The starting design is an antibody Fv against a bacterial protein with a peptidoglycan recognition protein family domain, and it sits on this target using loops from both its heavy chain (HC) and light chain (LC). Every structure here, and every gain, loss or tie, is a computational estimate rather than a measurement.

Target: MRKINEIIVHCTATQDGKNIKVEDINRWHKERGWNMIGYHYVVYLDGSVHVGRSEEQIGAHCLKHNTNSIGVVYVGGLDTEGRPKDTRTEAQKKGLRQILTELKRKYPKATIHSHKDFAPKACPSFDATKEYKDIK

Starting Fv: VH: QVQLVQSGAEVKKPGASVKVSCKGSGYSDPPDETHWVRQAPGQRLEWIGEIETGASYAKYNQKFKGRVTLTVDISASTAYMELSSLRSEDTAVYYCAREGPSPDIPMGIWGQGTLVTVSS VL: DVVMTQSPLSLPVTPGEPASISCRSSQSVTNKYGVSYVNWYLQKPGQSPQLLIYGADDRYSGVPDRFSGSGSGTDFTLKISRVEAEDVGVYYCMQATHTPATFGQGTKVEIK

The predicted pose of the binder on its target:
Amino acid sequence: MRKINEIIVHCTATQDGKNIKVEDINRWHKERGWNMIGYHYVVYLDGSVHVGRSEEQIGAHCLKHNTNSIGVVYVGGLDTEGRPKDTRTEAQKKGLRQILTELKRKYPKATIHSHKDFAPKACPSFDATKEYKDIK
Amino acid sequence: QVQLVQSGAEVKKPGASVKVSCKGSGYSDPPDETHWVRQAPGQRLEWIGEIETGASYAKYNQKFKGRVTLTVDISASTAYMELSSLRSEDTAVYYCAREGPSPDIPMGIWGQGTLVTVSS
Amino acid sequence: DVVMTQSPLSLPVTPGEPASISCRSSQSVTNKYGVSYVNWYLQKPGQSPQLLIYGADDRYSGVPDRFSGSGSGTDFTLKISRVEAEDVGVYYCMQATHTPATFGQGTKVEIK
């Protein structure tokens, strides 16, 4: 079982309302030369949570932070003009909080972070570090 | 594997515009970022700007703001850099570079370069 | 803009000997979480830049282990433990922690 110190929240960086599935992300990441999808969990527009890469596997989602982290991505993160925007549906807000709460229970010493904490990017288009600080 | 293939060399006169294309096999996904960099003869590499796939906006080096436009055509898996009001000092090799292959590695994958020559 | 200053600018080497290239930034390129977006590239004659080191100290897949990077803050170093003939070319450091991304002047490594 991998040691997990961080749970890192991402967006797919796709336009508001665009329906992206695990299979789409998996195809994109394989085209980049990876074996499979780099995120561990994907939160769909309907708020449902789907498994990407197994938690036992090291992810491919955040430079310098993959070895000891879990990557959680929600579908969206850009407005219809491609600018960073918090596009989470109400269902996604619930689904995200649910999976992060479950992961925090499993890894109680892990801290929850935004991708932008570790990268010069807008991802996940909201401040997940601040928003989920209450999850214990 | 992502590969970046750029359009061929161009010869332009001062005052003209040039549009360089950068075709990648991975542009069907929203790539994190496509960067453009140039290298004038004997000079260091100079960052021009970056654009995210699906985005209608780009970030530009202030040196080029007003003369450069970055775009992405997702259906063609192609990024474009257009530079207008060309001057002889714009003679350079223009590169596209993409994040990867791992996440958050800026400019990890490079195109082969496109020589743009500006002469009267 | 962050100025990246390389030293030396010319580095004649004997094959089998070590080489060291310094890159200094005009301000810290290490963010508040300790991440430095500093890359090292080799540009061989007639080729585009190729990635050697990312994140200041991580060797890109397929790069020989004779290459290593180190540093934080404003000071970064690329080392080649034993230079080989195939290592000739111009080496660049680049920072992407701050916008615009900026490159060093280049260090030309050549066989003497």

Numbering runs sequentially along each chain. Binder residues carry HC or LC, and those without a prefix are the target's. CDR-H1 lies against Trp28, Glu31 and Arg32, CDR-H2 meets the loop from Glu81 to Pro84, and CDR-H3 reaches Trp34, His61, His115 and Lys121. The LC covers Leu63, Lys64 and Asp117 through Pro120. Each design is made from the best so far, the parent.

## Design 1: HC 104

The mutation is tyrosine in place of HC Asp104, which hydrogen-bonds to His115 and the Leu63 backbone and forms a salt bridge with Lys121. What it produces is far weaker predicted binding. No reliable pose emerges, so lost polar bonds and a poorly fitting ring are only plausible explanations.

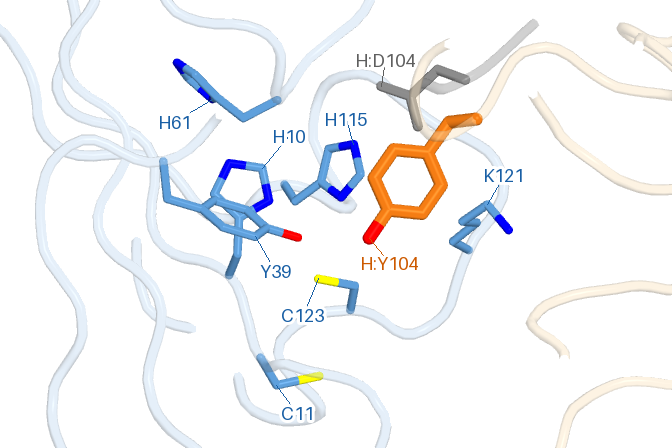
Tyrosine (orange) in place of HC Asp104 (gray), with target residues including His61, His115 and Lys121 in blue. In every panel, a dashed line is a polar contact in that particular model; some don't hold up in repeat predictions, and the text doesn't count them.

## Design 2: HC 101, LC 57 and 58

This design has aspartate in place of HC Pro101, phenylalanine in place of LC Asp57 and glycine in place of LC Asp58. The proline grazes Arg32 and Trp34, while both aspartates pair with Lys64. The variant is predicted to associate far less readily than the parent, and its placement is uncertain. Stripping the charges around Lys64 could be responsible, as could loosening CDR-H3.

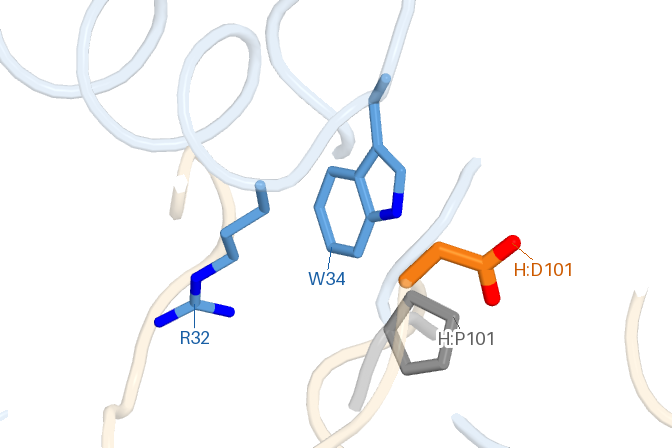
Aspartate in place of HC Pro101, laid onto the parent's pose beside Arg32 and Trp34.

## Design 3: HC 52

Leucine goes in place of HC Glu52, a CDR-H2 residue that only brushes Leu78. This is predicted to make a tighter binder, which becomes the parent. The leucine packs against Leu78, although LC Tyr37 loses contact with Leu63. A nonpolar side chain probably suits this greasy neighbour better than a carboxylate does.

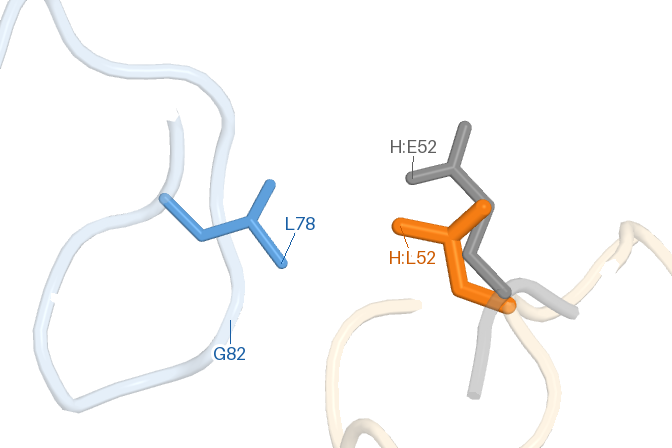
Leucine in place of HC Glu52, with Leu78 and Gly82.

## Design 4: HC 28, LC 35 and 58

Here we have aspartate in place of HC Ser28, isoleucine in place of LC Val35 and lysine in place of LC Asp58. The serine skims Trp28 and Glu31, the valine rests on Phe118, and the old aspartate pairs with Lys64. The result is much weaker computed binding, with no dependable pose. Repulsion is a reasonable guess, since an acid lands near Glu31 and a base near Lys64.

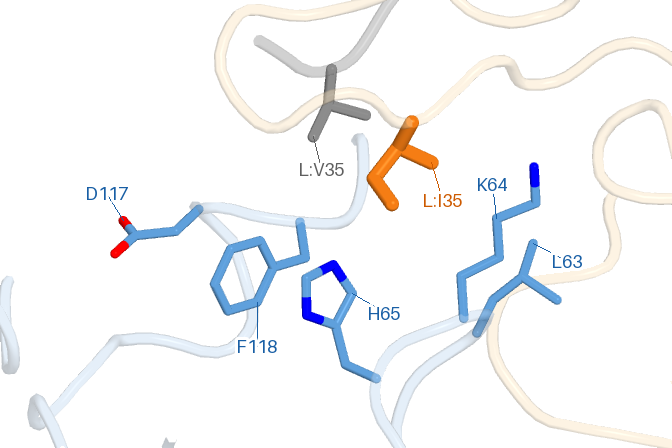
Isoleucine in place of LC Val35, with Lys64, His65 and Phe118.

## Design 5: HC 57

Phenylalanine goes in place of HC Tyr57, which lies across Gly82, Arg83 and Pro84. The variant is expected to associate about as readily as the parent, which stays. The new ring finds no lasting contact, and the HC Asp32 salt bridge to Arg32 and HC Ser56 hydrogen bond to Glu81 disappear. The contacts don't explain why this costs so little.

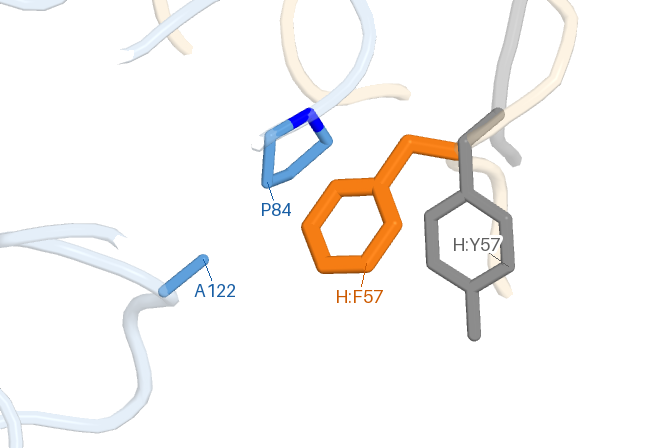
Phenylalanine in place of HC Tyr57, with Pro84 and Ala122, the parent laid onto the new pose.

## Design 6: HC 29 and 57, LC 55

The mutations are phenylalanine in place of HC Asp29, glutamate in place of HC Tyr57 and aspartate in place of LC Gly55. The old residues touch Trp28, the Gly82 to Pro84 stretch and Lys64, respectively. Together they make a looser binder in the prediction.

The new acids form salt bridges with Arg83 and Lys64, but HC Glu57 also sits near the like-charged Glu81, LC Asp57 loses Lys64, and HC Phe29 has no stable partner. The added Lys64 bridge may simply displace an existing one.

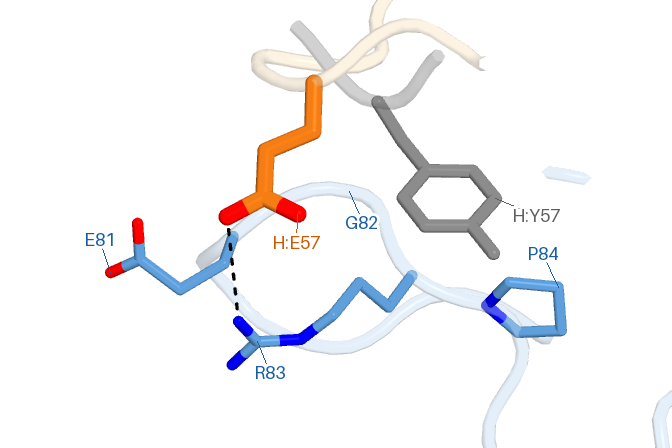
Glutamate in place of HC Tyr57, with Glu81, Gly82, Arg83 and Pro84.

## Design 7: HC 104

Asparagine goes in place of HC Asp104, which bonds to Leu63, His115 and Lys121 and now also touches Ala119. What this produces is far weaker predicted binding, without a trustworthy pose. Asparagine is nearly the same size but neutral, so the charge or hydrogen-bonding pattern of the carboxylate probably matters in this parent.

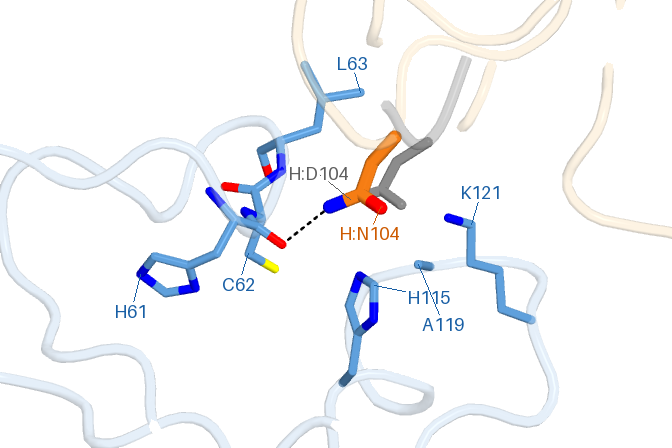
Asparagine in place of HC Asp104, with Leu63, His115, Ala119 and Lys121.

## Design 8: HC 31

This design puts glutamine in place of HC Pro31, which scarcely reaches Ala13 from CDR-H1. It is predicted to associate more readily than the parent and takes over that role.

The glutamine hydrogen-bonds to the Cys11 backbone and packs against Ala13 and Cys123. Nearby, HC Asp29 gains a salt bridge to Arg32 and HC Pro30 meets Ala13. The longer polar side chain appears to reach a backbone group that proline cannot, and the loop may settle better too.

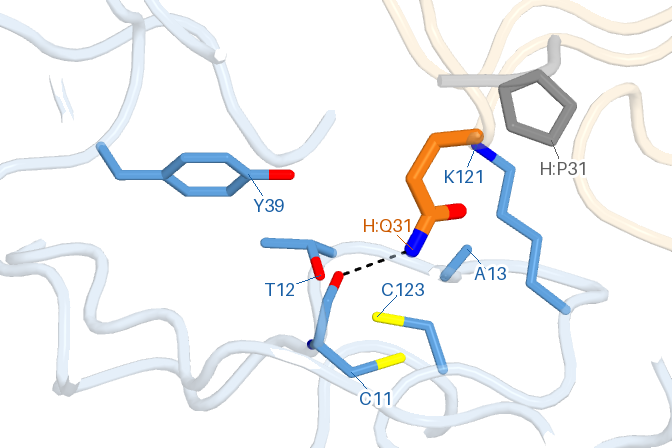
Glutamine in place of HC Pro31, with Cys11, Ala13 and Cys123, the earlier binder laid onto the new pose.

## Design 9: HC 99

Valine goes in place of HC Glu99, a CDR-H3 salt-bridge partner of Lys121. The modelled binder is neither clearly tighter nor looser, and the parent stays. Valine makes no persistent contact and HC Asp104 also loses its Lys121 bridge, while HC Gln31 gains a hydrogen bond to Tyr39 and CDR-H3 adds packing on Leu63 and Arg32. These changes may cancel.

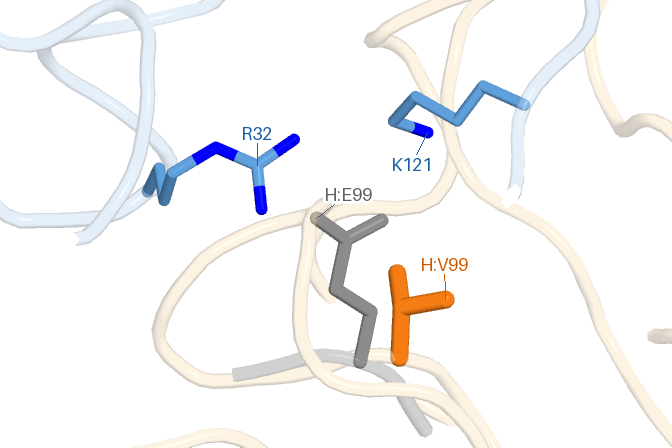
Valine in place of HC Glu99, with Arg32 and Lys121.

## Design 10: HC 57, 102 and 104

This one combines glutamate in place of HC Tyr57, lysine in place of HC Ser102 and phenylalanine in place of HC Asp104. The tyrosine leans on Arg83, the serine grazes Leu63, and the aspartate bonds to Leu63, His115 and Lys121. Predicted binding is essentially unaltered, so the parent is kept.

HC Glu57 still touches Arg83, HC Lys102 holds nothing steadily, and HC Phe104 packs against Trp34, His61, His115 and Lys121. HC Glu33 picks up a Lys121 salt bridge. That bridge and the aromatic packing may compensate for the aspartate. Position 104 can evidently take a ring in some settings, though the different parent and companion mutations prevent a clean comparison with tyrosine.

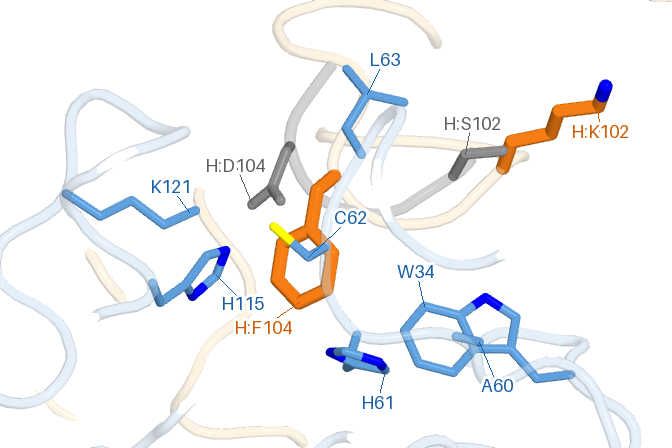
Phenylalanine in place of HC Asp104 and lysine in place of HC Ser102, with Trp34, His61, His115 and Lys121.

## Design 11: HC 28, LC 35 and 57

The mutations are valine in place of HC Ser28, tyrosine in place of LC Val35 and glutamine in place of LC Asp57. The originals hydrogen-bond to Glu31, rest on Phe118 and pair with Lys64, respectively. The variant is computed to associate about as readily as the parent and is not carried forward.

HC Val28 meets Trp28, and LC Tyr35 keeps Phe118 while hydrogen-bonding to His65, but LC Gln57 hardly reaches Lys64. The gains plausibly offset the lost salt bridge.

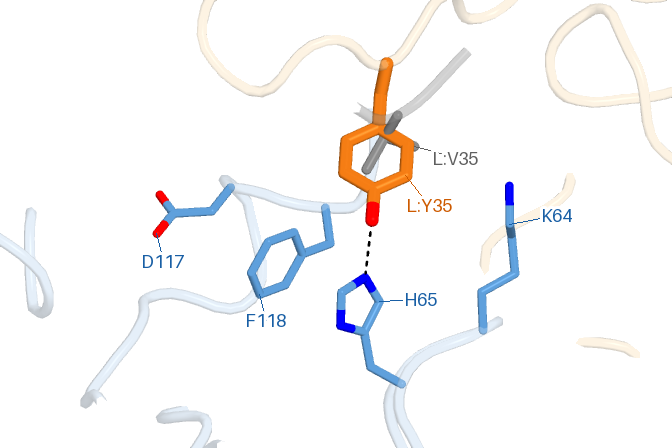
Tyrosine in place of LC Val35, with Lys64, His65, Asp117 and Phe118.

## Design 12: HC 54

Methionine goes in place of HC Gly54, which lightly touches Ala13 and Leu78. This is expected to make a looser binder than the parent. The methionine only brushes Lys18, so CDR-H2 may give up glycine's backbone freedom for almost no packing.

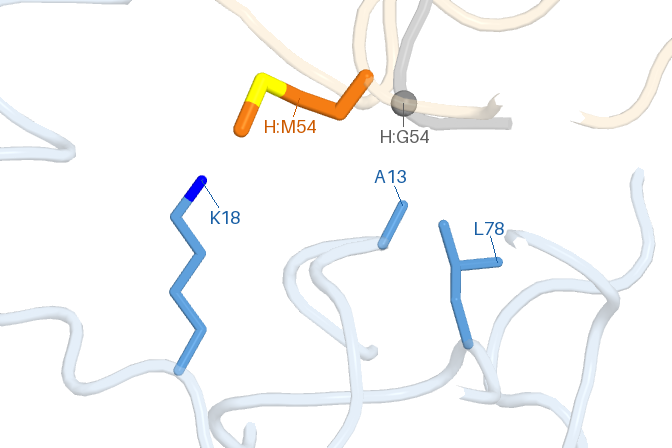
Methionine in place of HC Gly54, with Ala13, Lys18 and Leu78.

## Design 13: HC 31 and 52, LC 33

Here we have methionine in place of HC Gln31, valine in place of HC Leu52 and isoleucine in place of LC Tyr33. The glutamine bonds to the Cys11 backbone, the leucine by now only grazes Ala13, and the tyrosine lies against His113, Asp117 and Phe118, hydrogen-bonding to Asp117. What they produce is weaker predicted binding.

Methionine and isoleucine retain much of the packing but neither hydrogen bond, and valine has no consistent contact. The missing polar bonds are a likely cause, though no mutation is isolated.

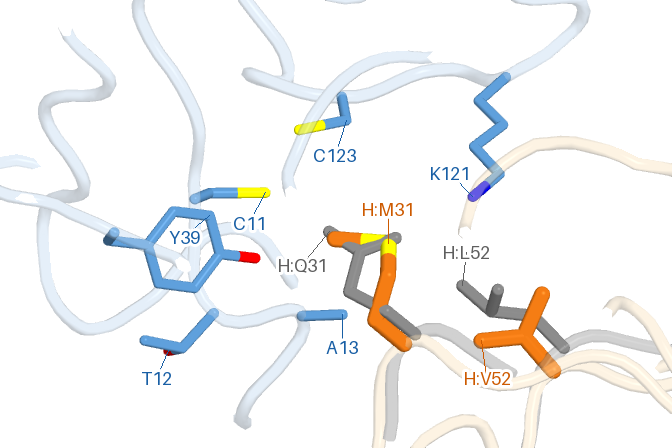
Methionine in place of HC Gln31 and valine in place of HC Leu52, with Cys11, Ala13 and Cys123.

## Design 14: HC 29

Tyrosine goes in place of HC Asp29, which forms a salt bridge with Arg32. The variant is predicted to associate less readily than the parent. The ring spreads over Trp28, His29, Arg32 and Trp34, but the bridge is gone and HC Arg98 now lies near Arg32. Balancing that positive charge seems worth more than extra packing.

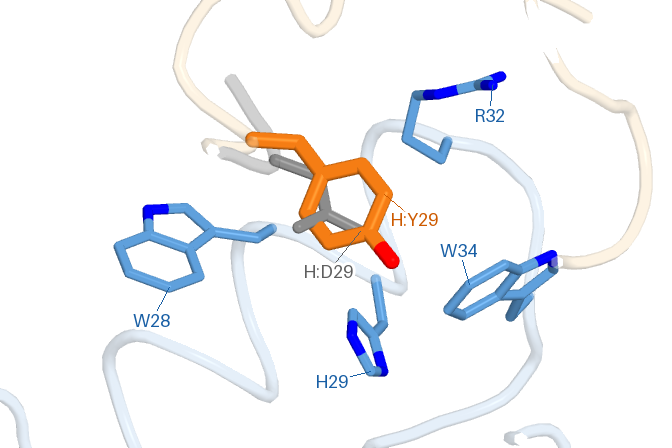
Tyrosine in place of HC Asp29, with Trp28, His29, Arg32 and Trp34.

## Design 15: HC 56, 103 and 106

This design has threonine in place of HC Ser56, tyrosine in place of HC Pro103 and glycine in place of HC Pro106. The serine bonds to the Glu81 backbone, HC Pro103 sits against Trp34 and His61, and HC Pro106 has no regular partner. The combination is predicted to make a tighter binder and becomes the parent.

Threonine keeps the Glu81 bond, and glycine makes no lasting contact. HC Tyr103 hydrogen-bonds to His29 and packs against His29, Arg32, Trp34 and His61. HC Glu33 also gains a bridge to Lys121, and the HC Pro101 backbone bonds to Trp34. The tyrosine may fill this largely aromatic patch better, but its effect cannot be separated from those of the other mutations.

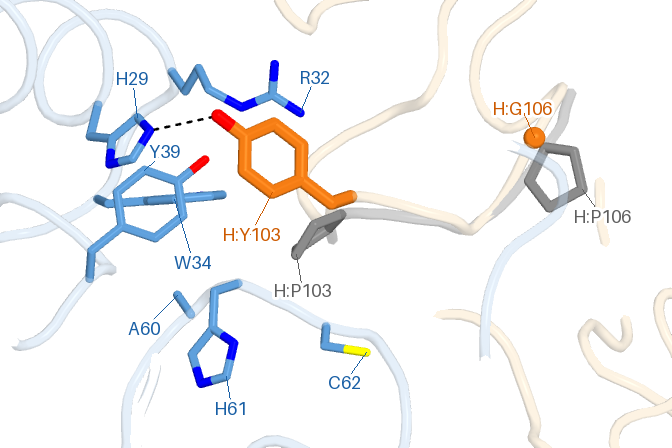
Tyrosine in place of HC Pro103 and glycine in place of HC Pro106, with His29, Arg32, Trp34 and His61.

## What the predictions favor

Design 15 is the best overall, with far better predicted binding than the start. It carries HC Gln31, HC Leu52, HC Thr56, HC Tyr103 and HC Gly106, and its LC is unchanged.

Final Fv: VH: QVQLVQSGAEVKKPGASVKVSCKGSGYSDPQDETHWVRQAPGQRLEWIGEILTGATYAKYNQKFKGRVTLTVDISASTAYMELSSLRSEDTAVYYCAREGPSYDIGMGIWGQGTLVTVSS VL: DVVMTQSPLSLPVTPGEPASISCRSSQSVTNKYGVSYVNWYLQKPGQSPQLLIYGADDRYSGVPDRFSGSGSGTDFTLKISRVEAEDVGVYYCMQATHTPATFGQGTKVEIK

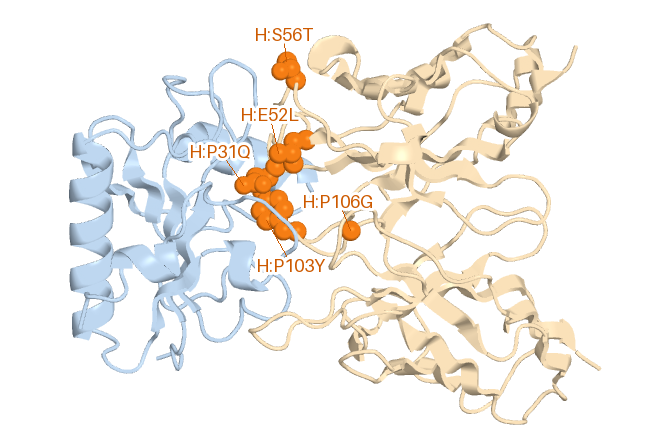
The final complex, with the target pale blue, the binder pale orange and side chains that differ from the start as orange spheres.

The predictions favor acids facing the target's basic residues: HC Asp29 and HC Asp32 at Arg32, LC Asp57 and LC Asp58 at Lys64, and HC Glu33 and HC Asp104 at Lys121. They also favor side chains that both pack and hydrogen-bond, such as HC Gln31 by Cys11 and Ala13 and, within its combination, HC Tyr103 by His29 and Trp34. Leucine is preferred to glutamate at HC 52, and LC Tyr33 and LC Tyr37 cover the Phe118 patch. HC 57 and HC 99 are more forgiving.

They argue against tyrosine or asparagine alone at HC 104, although phenylalanine is tolerated there alongside other changes. They also disfavor aromatics at HC 29, methionine at HC 54 and, judging from combined mutations only, removing both acids at Lys64 or placing a positive charge beside it.